# An antibody Fv against ribosomal protein bL17

The target was large ribosomal subunit protein bL17 from Wigglesworthia glossinidia brevipalpis: MRHRNTGRYLGRNSSHRDSMLKNMIISLIRYEIIHTTLQKAKELRKILEPLITISKINSISNRRNIYSKIRNNEIIHKLFNDIGPRFLKKNGGYLSILKSGYRKGDNAYMAYIKFTNTKKNI

The starting Fv was: VH: EVQLVQSGAEVKKPGASVKVSCKASGYDFELYFMHWVRQAPGQGLEWIGGITVATGYAKYRQKFQGRVTMTADTSTSTVYMELSSLRSEDTAVYYCARSGPGFESSGKPHALDVWGQGTLVTVSS VL: DVQVTQSPSSLSASVGDRVTITCRSSQSLLTSNGKNALSWYLHKPGKAPQLLIYEGSNRASGVPDRFSGSGSGTDFTLTISSLQPEDFATYYCMQSLGWPFTFGQGTKVEIK

Modelled complex:
Amino acid sequence: MRHRNTGRYLGRNSSHRDSMLKNMIISLIRYEIIHTTLQKAKELRKILEPLITISKINSISNRRNIYSKIRNNEIIHKLFNDIGPRFLKKNGGYLSILKSGYRKGDNAYMAYIKFTNTKKNI
Amino acid sequence: EVQLVQSGAEVKKPGASVKVSCKASGYDFELYFMHWVRQAPGQGLEWIGGITVATGYAKYRQKFQGRVTMTADTSTSTVYMELSSLRSEDTAVYYCARSGPGFESSGKPHALDVWGQGTLVTVSS
Amino acid sequence: DVQVTQSPSSLSASVGDRVTITCRSSQSLLTSNGKNALSWYLHKPGKAPQLLIYEGSNRASGVPDRFSGSGSGTDFTLTISSLQPEDFATYYCMQSLGWPFTFGQGTKVEIK
């Protein structure tokens, strides 16, 4: 009896896709804004927001958890010492997506993804 | 049409602070990064730090950590660099320069494509 | 921090000469997207620096054909195929793999 859904998680491009997504996560954490397709921006938000939630508690197990996913000491340091503390009082909503319209010359719908401004008050 | 216009020359005494402005025009200010670079007399170019205009996140070269603060005002499209505890070695021309726009999908490397005209800061007793 | 070192620190040349400047990085500047995080700048006293080459080999807009960049990874070269009077300046490479960015120490190109 097959319990796994067909094709859903076969991992057919997982190594290349995982490497691309890790690099995009690293750039977003490092520089706090990136430009990509809307679809990729939504995917990045889905992956990164749980990591930001974990980073709110600076424990050895939490650092090991994130390190196993993102093998980059600079990024670990920034997540636990800056980004996590920055969002201590929020539950989700750490990342904002700004639609930037169709790219000139093709139909890729583009967006910027950035950290939500916690000091932006109305 | 893309321009970076800096504030004028400054003369300061040792121990004082200086705040240099860089007003941007002709592009989507919030989508780019801004950098500060200096050149002391007889010396090479030295990167001081960079700021993500959209979030205000800044990172500085270690030797300036604790003496430099970079800020951005999106309502005036202006970046500021403040350098405190000035010494004679801080006499230099200070440039703002932009990079970006934000990385496309894979963290495409940046270069400093547009520069301000420079601001001479002289620190003399 | 990533270090970059230029060679030579200065040179003398005549108009029409071919000039070669090297930049060596303490670690690879080749990014995962196949781009090199290295750029070259021209700087004259009293003027702002000018971008010449980005991503190791791409000429910036308005930069004459006599300027070319080559190399990958840790070793990069700026070549001026036929030196013109306006090319007497100081040249810098800069790595942009990540913040902090770092410049080479500069190469002063002087008239012979």

Numbering is sequential along each chain, with no antibody scheme. Binder residues are marked VH or VL, and all others are the target's.

The site combined a strand, I33 to T37, with nearby strand residues M110 and Y112, helical residues including M24 and Y31, and the loop residue E32. Initially, VH F33, VH F103 and VL W99 lay against Y31, VH T55 and VH Y57 met E32, and the CDR-H3 backbone hydrogen-bonded to that of H35.

Every structure here, like every gain, loss or tie, was computed rather than measured. Each design was made from the best so far, the incumbent, and compared with it.

## CDR-H3 and the H35 strand

Design 1 combined VH L31W, VH G102Q, VH S105M and VL W99L, and ranked far worse. The original residues had touched target Y112, the H35 strand and Y31. The model could not place the mutant reliably, so neither new contacts nor a single culprit could be identified.

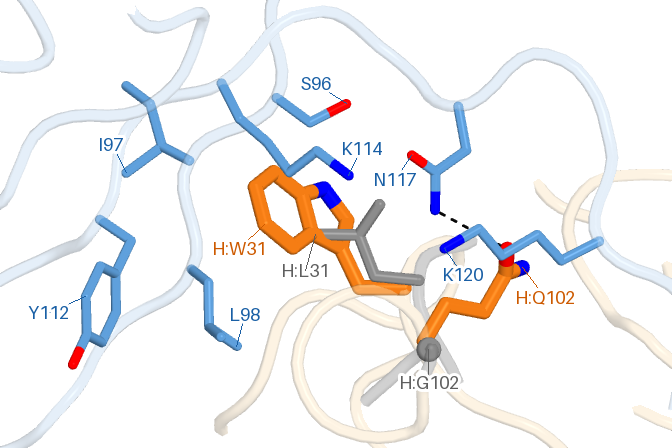
VH L31W and VH G102Q near target L98, Y112 and K114, with the old binder overlaid on the new pose (old side chains gray, new orange, target blue). Throughout, dashed lines are the polar contacts of just the one model drawn; some don't hold up in repeat predictions, and the text doesn't count them.

Design 2, with VH G102H, VH F103I, VH E104L and VH S106M, was predicted to bind far worse. VH F103 had rested on Y31 and paired its backbone with H35, while the others had only grazed the target. No dependable pose emerged to explain the loss.

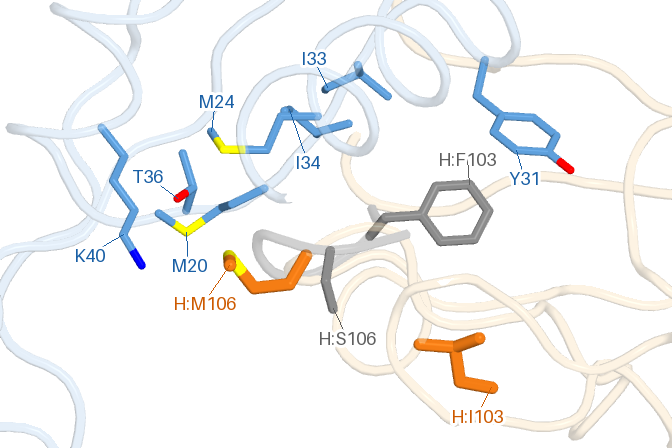
VH S106M and VH F103I beside target M24, Y31, I33 and T36.

## CDR-H1 and CDR-H2 around Y31 and I33

Design 3 paired VH F33H with VH A58T and came out behind in the prediction. The phenylalanine had covered Y31 and I33, whereas histidine kept only Y31. VH position 58 had no lasting contact either way. CDR-H2 gained hydrogen bonds to N117, but VH T55 stopped packing against E32 and VL W99 left Y31. A more polar ring may have suited I33 less well, though that change was not isolated.

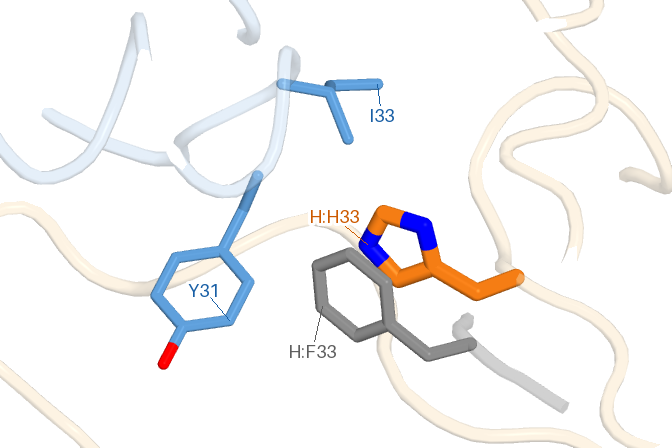
VH F33H beside target Y31 and I33.

Design 4 introduced VH L31Y, VH F33W, VH T55H and VL S32L, and ranked worse. The Fv adopted a different pose. VH Y31 met H35 where leucine had met Y112, VH W33 kept only I33, and VH H55 traded E32 for I33, L98, Y112 and K114. VL L32 reached I26 and R71. The new packing apparently did not repay the loss of the original arrangement.

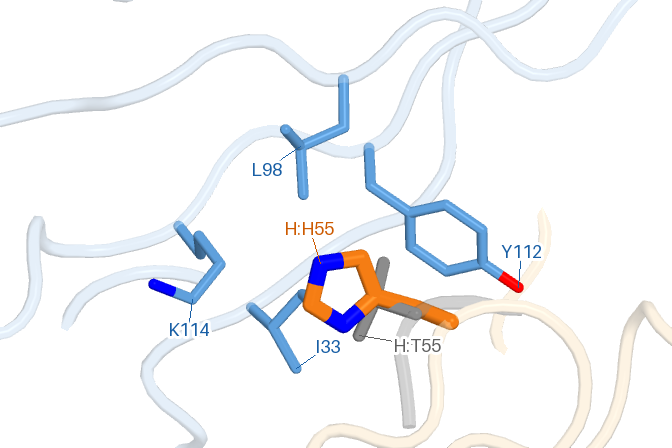
VH T55H with target I33, L98, Y112 and K114, the old binder overlaid on the new pose.

## The tip of CDR-H3 and neighbouring loops

Design 5 made the single mutation VH S105G and was far more likely to bind, by the model. Serine had paired its backbone with H35, whereas glycine only brushed N23 and M24. VH G102 now made the backbone bond to H35, VH P101 lay on H35 and Y112, and VH F103 left Y31 and rested on M110. Glycine permits backbone angles that other residues disfavor, which may have let the loop settle better along the strand. This became the incumbent.

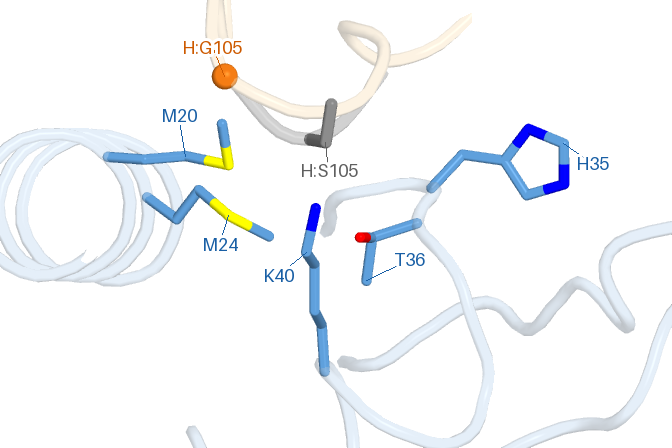
VH S105G among target M20, M24, H35, T36 and K40.

Design 6 carried VH T55Y, VH P101I, VH G102T and VL W99I, and fell far behind in the prediction. The replaced residues had supplied hydrogen bonds to E32, H35 and Y31, along with packing on Y112. Removing proline and glycine could have altered the loop's shape, but the new pose was too uncertain to tell.

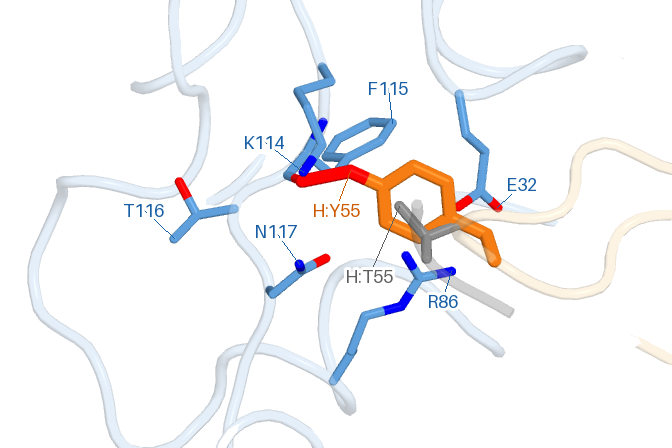
VH T55Y near target E32, R86, K114 and F115.

Design 7 combined the reversion VH G105S with VH K108P, VH P109S and VL A37Y, and ranked about level with the incumbent, which stayed. The serine packed against and hydrogen-bonded to H35, while the other mutated positions remained without steady contacts. VH P101 gained a backbone bond to H35, and VH F103 reached M20 and N23. The cost of serine therefore seemed to depend on the surrounding sequence.

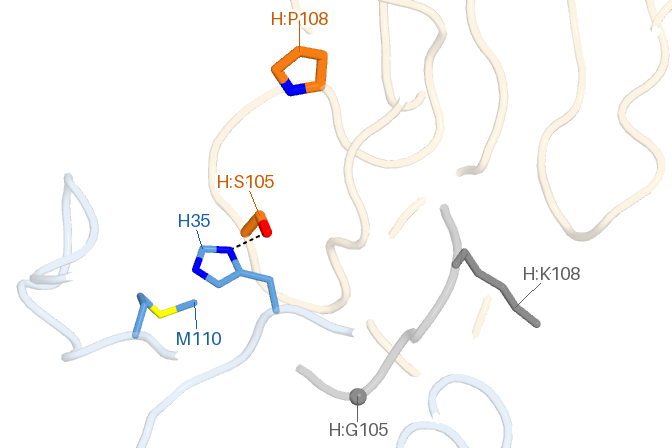
VH G105S and VH K108P with target H35 and M110, the old binder overlaid on the new pose.

In design 8, VH G107Y alone was expected to hurt. Glycine had lightly touched S27, while tyrosine hydrogen-bonded to R103 and lay against R103 and M110. The pose shifted, with VH F103 returning to Y31 and VH S106 pairing with the H35 backbone. Accommodating the ring may have pulled the loop from a better arrangement.

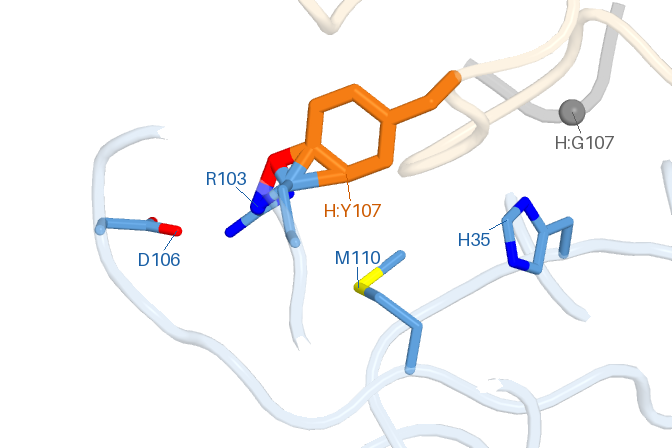
VH G107Y with target H35, R103 and M110, the old binder overlaid on the new pose.

## CDR-H2 and the charged patch around E32

Design 9 brought together VH T52K, VH A54Y, VH T55R and VH F103S, and was much less likely to bind, by the model. The threonines had hydrogen-bonded to the Y31 backbone and to E32, the alanine had touched K114, and the phenylalanine M110. No reliable pose was found. Long cationic side chains might seem suited to E32, but this patch also held K78 and K114.

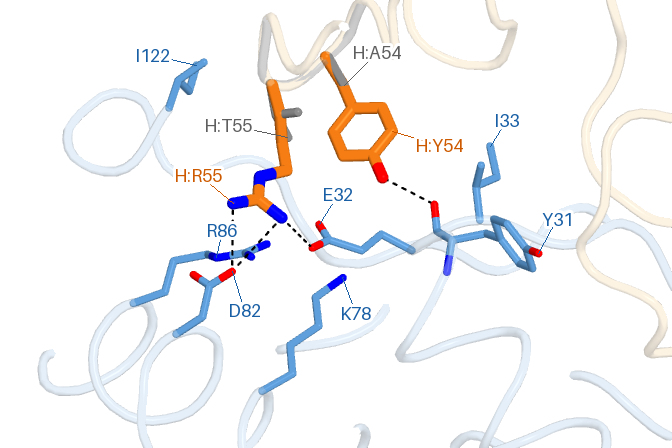
VH T55R and VH A54Y near target E32, K78, D82 and R86, the old binder overlaid on the new pose.

Design 10, with VH Y57H and VH G105N, ranked worse. Histidine kept the tyrosine's packing on E32 and formed hydrogen bonds to K78 and the R30 backbone. Asparagine, where glycine had made little contact, met M20, M24 and K40 and hydrogen-bonded to T36. These added contacts did not explain the decline, though burying polar groups costs them their bonds to water.

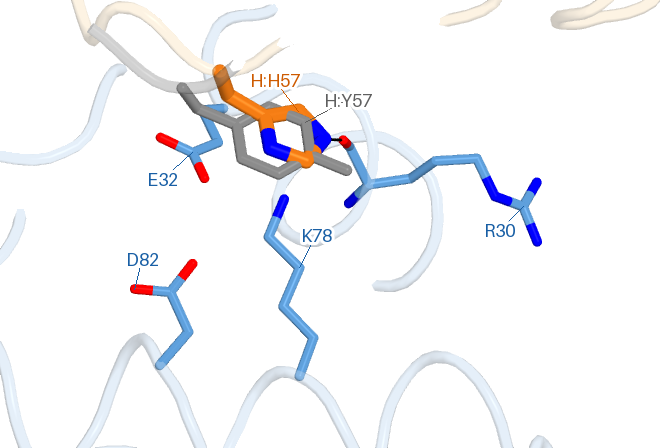
VH Y57H with target R30, E32, K78 and D82.

Design 11 combined VH Y57R, VH K108G, VL L97Y and VL W99Y, and was predicted to bind far worse. Where tyrosine had rested on E32 and K78, arginine kept E32 and formed a salt bridge with D82, but also sat close to the positive R86. VH G108 and VL Y97 gained backbone hydrogen bonds to Y31, while VL Y99 lost that bond and kept the packing. Repulsion from R86 was one plausible contributor.

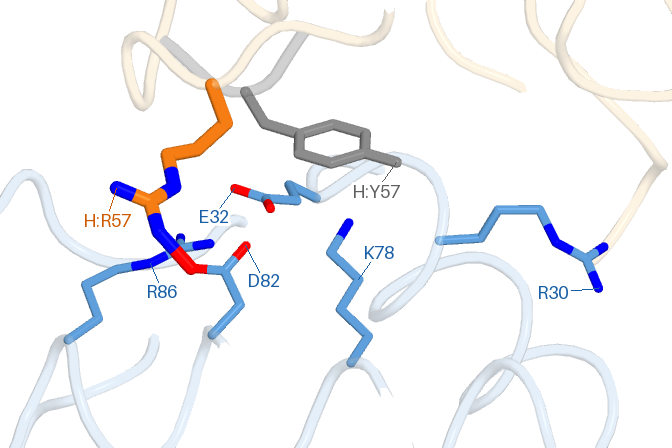
VH Y57R among target E32, K78, D82 and R86.

Design 12 paired VH A58P with VH K108G and left the prediction essentially unchanged, so it was not kept. Neither original residue had a stable contact. The proline made none either, the glycine just grazed Y31, and VH E104 gained packing on M24. This suggested that VH K108G alone had not caused the drop in design 11.

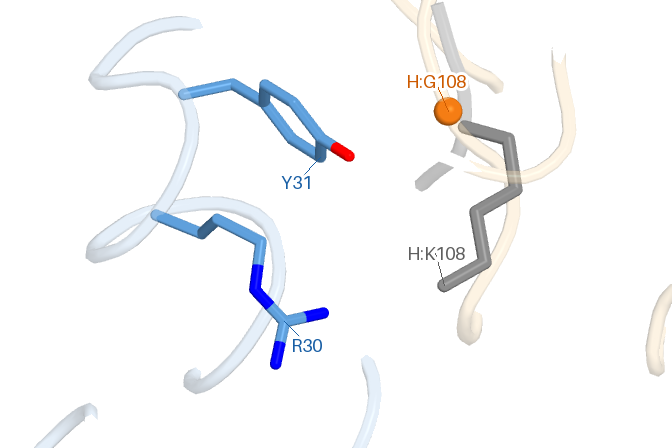
VH K108G near target R30 and Y31.

## CDR-H3 and the VL loops along the Y31 helix

With VH G107H, design 13 came out behind in the prediction. The light touch on S27 gave way to packing on R103 and K104, and the pose shifted, bringing VH E30 into a salt bridge with K120. Both rings tried here had reached R103 and moved the Fv, suggesting that the incumbent's pose had little room for bulk at this position.

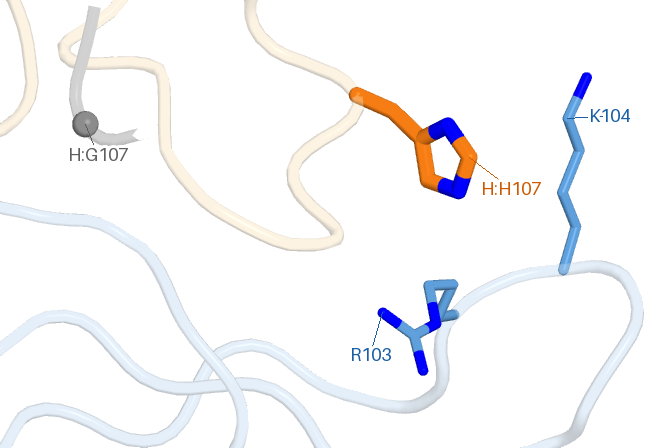
VH G107H with target R103 and K104, the old binder overlaid on the new pose.

Design 14 made VL G98W and was predicted to bind worse. Glycine had only skimmed Y31, whereas tryptophan covered R30, Y31 and E74 and hydrogen-bonded to E74. However, VL W99 lost both its packing and its backbone bond to Y31. The new ring appeared to gain its contacts at its neighbour's expense.

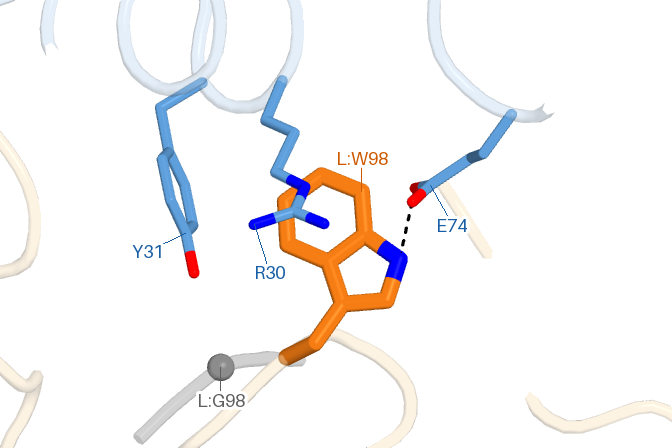
VL G98W beside target R30, Y31 and E74.

Design 15 combined VH G100E, VH K108G, VL G56A and VL W99Y, and ranked slightly better, becoming the incumbent. VL Y99 still lay on Y31, without the tryptophan's backbone bond, and VH G108 brushed the same ring. The other mutated positions had no steady contacts before or after, while VH E104 gained packing on M24 and T36. No single mutation could be credited. Since VH K108G and VL W99Y were tolerated here, suspicion for design 11 fell more on VH Y57R or VL L97Y.

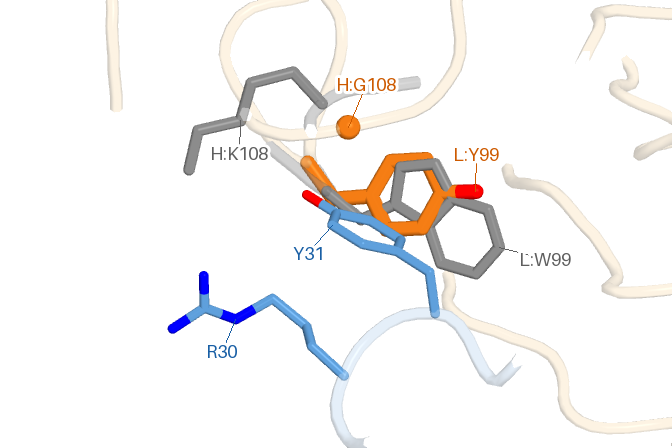
VL W99Y and VH K108G beside target R30 and Y31.

Design 16 added VL L30V and VL P100D, came out ahead in the prediction, and became the incumbent. Neither position held a steady target contact before or after. Close by, however, VL S32 gained packing on N23 and VL Y99 on R30. The pair may have acted indirectly, by adjusting how the VL loops met the helix.

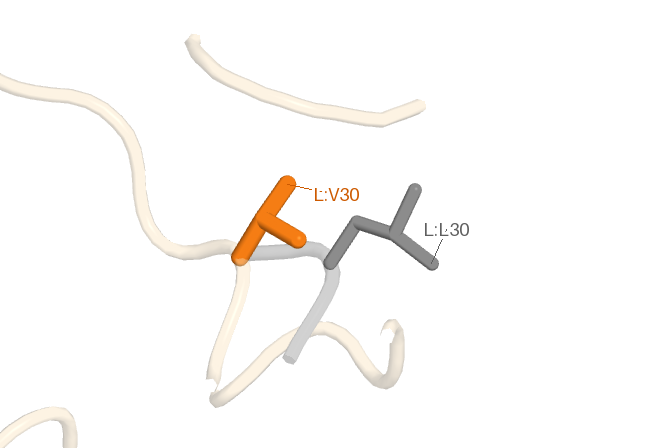
VL L30V, with no target residue near enough to be drawn.

Design 17, with VH G102Y and VH E104V, ranked about the same and was not carried forward. Tyrosine exchanged the glycine's backbone bond to H35 for packing on S27 and Y31. Valine kept M24 but lost the glutamate's hydrogen bonds to H35 and T36 and its salt bridge with K40. The aromatic packing may have offset these losses, or the polar contacts may have been worth less than they looked.

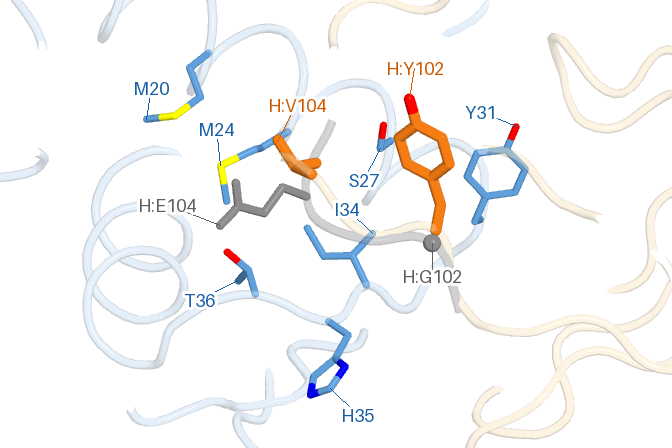
VH E104V and VH G102Y among target M24, S27, Y31, H35 and T36.

## The interface as a whole

The best overall was design 16, which ranked far better than the start: VH: EVQLVQSGAEVKKPGASVKVSCKASGYDFELYFMHWVRQAPGQGLEWIGGITVATGYAKYRQKFQGRVTMTADTSTSTVYMELSSLRSEDTAVYYCARSEPGFEGSGGPHALDVWGQGTLVTVSS VL: DVQVTQSPSSLSASVGDRVTITCRSSQSLVTSNGKNALSWYLHKPGKAPQLLIYEASNRASGVPDRFSGSGSGTDFTLTISSLQPEDFATYYCMQSLGYDFTFGQGTKVEIK

It carried VH G100E, VH S105G, VH K108G, VL L30V, VL G56A, VL W99Y and VL P100D, and its interface was predicted with confidence.

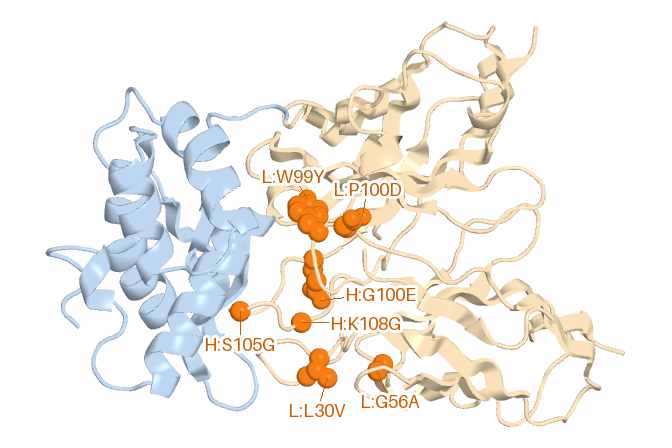
The final complex, with the target pale blue, the binder pale orange and side chains that differ from the start as orange spheres.

The predictions favored a CDR-H3 that lay along the target strand. VH P101 covered I33, I34 and Y112, VH F103 covered H35, T36 and M110, and VH G102 and VH E104 paired with the H35 backbone, although that pair could be replaced together at little predicted cost. Glycine at VH 105 gave the clearest gain, and glycine at VH 107 outranked both rings tried.

Around Y31, the favored design kept rings at VH F33, VH H110 and VL 99, where tyrosine or tryptophan served, with VL V30 and VL D100 apparently helping indirectly as a pair. Around E32, it kept the small hydrogen-bonding VH T52 and VH T55 and the uncharged aromatic VH Y57, while VH L31 rested on Y112. Support for these came from contacts or combined mutations only.

The predictions argued against bulk at VH 107 or VL 98 and, less directly, against positive charge near R86 or replacing several contacting residues at once. They favored small residues that seemed to let the loops fit over large ones that added contacts but displaced their neighbours.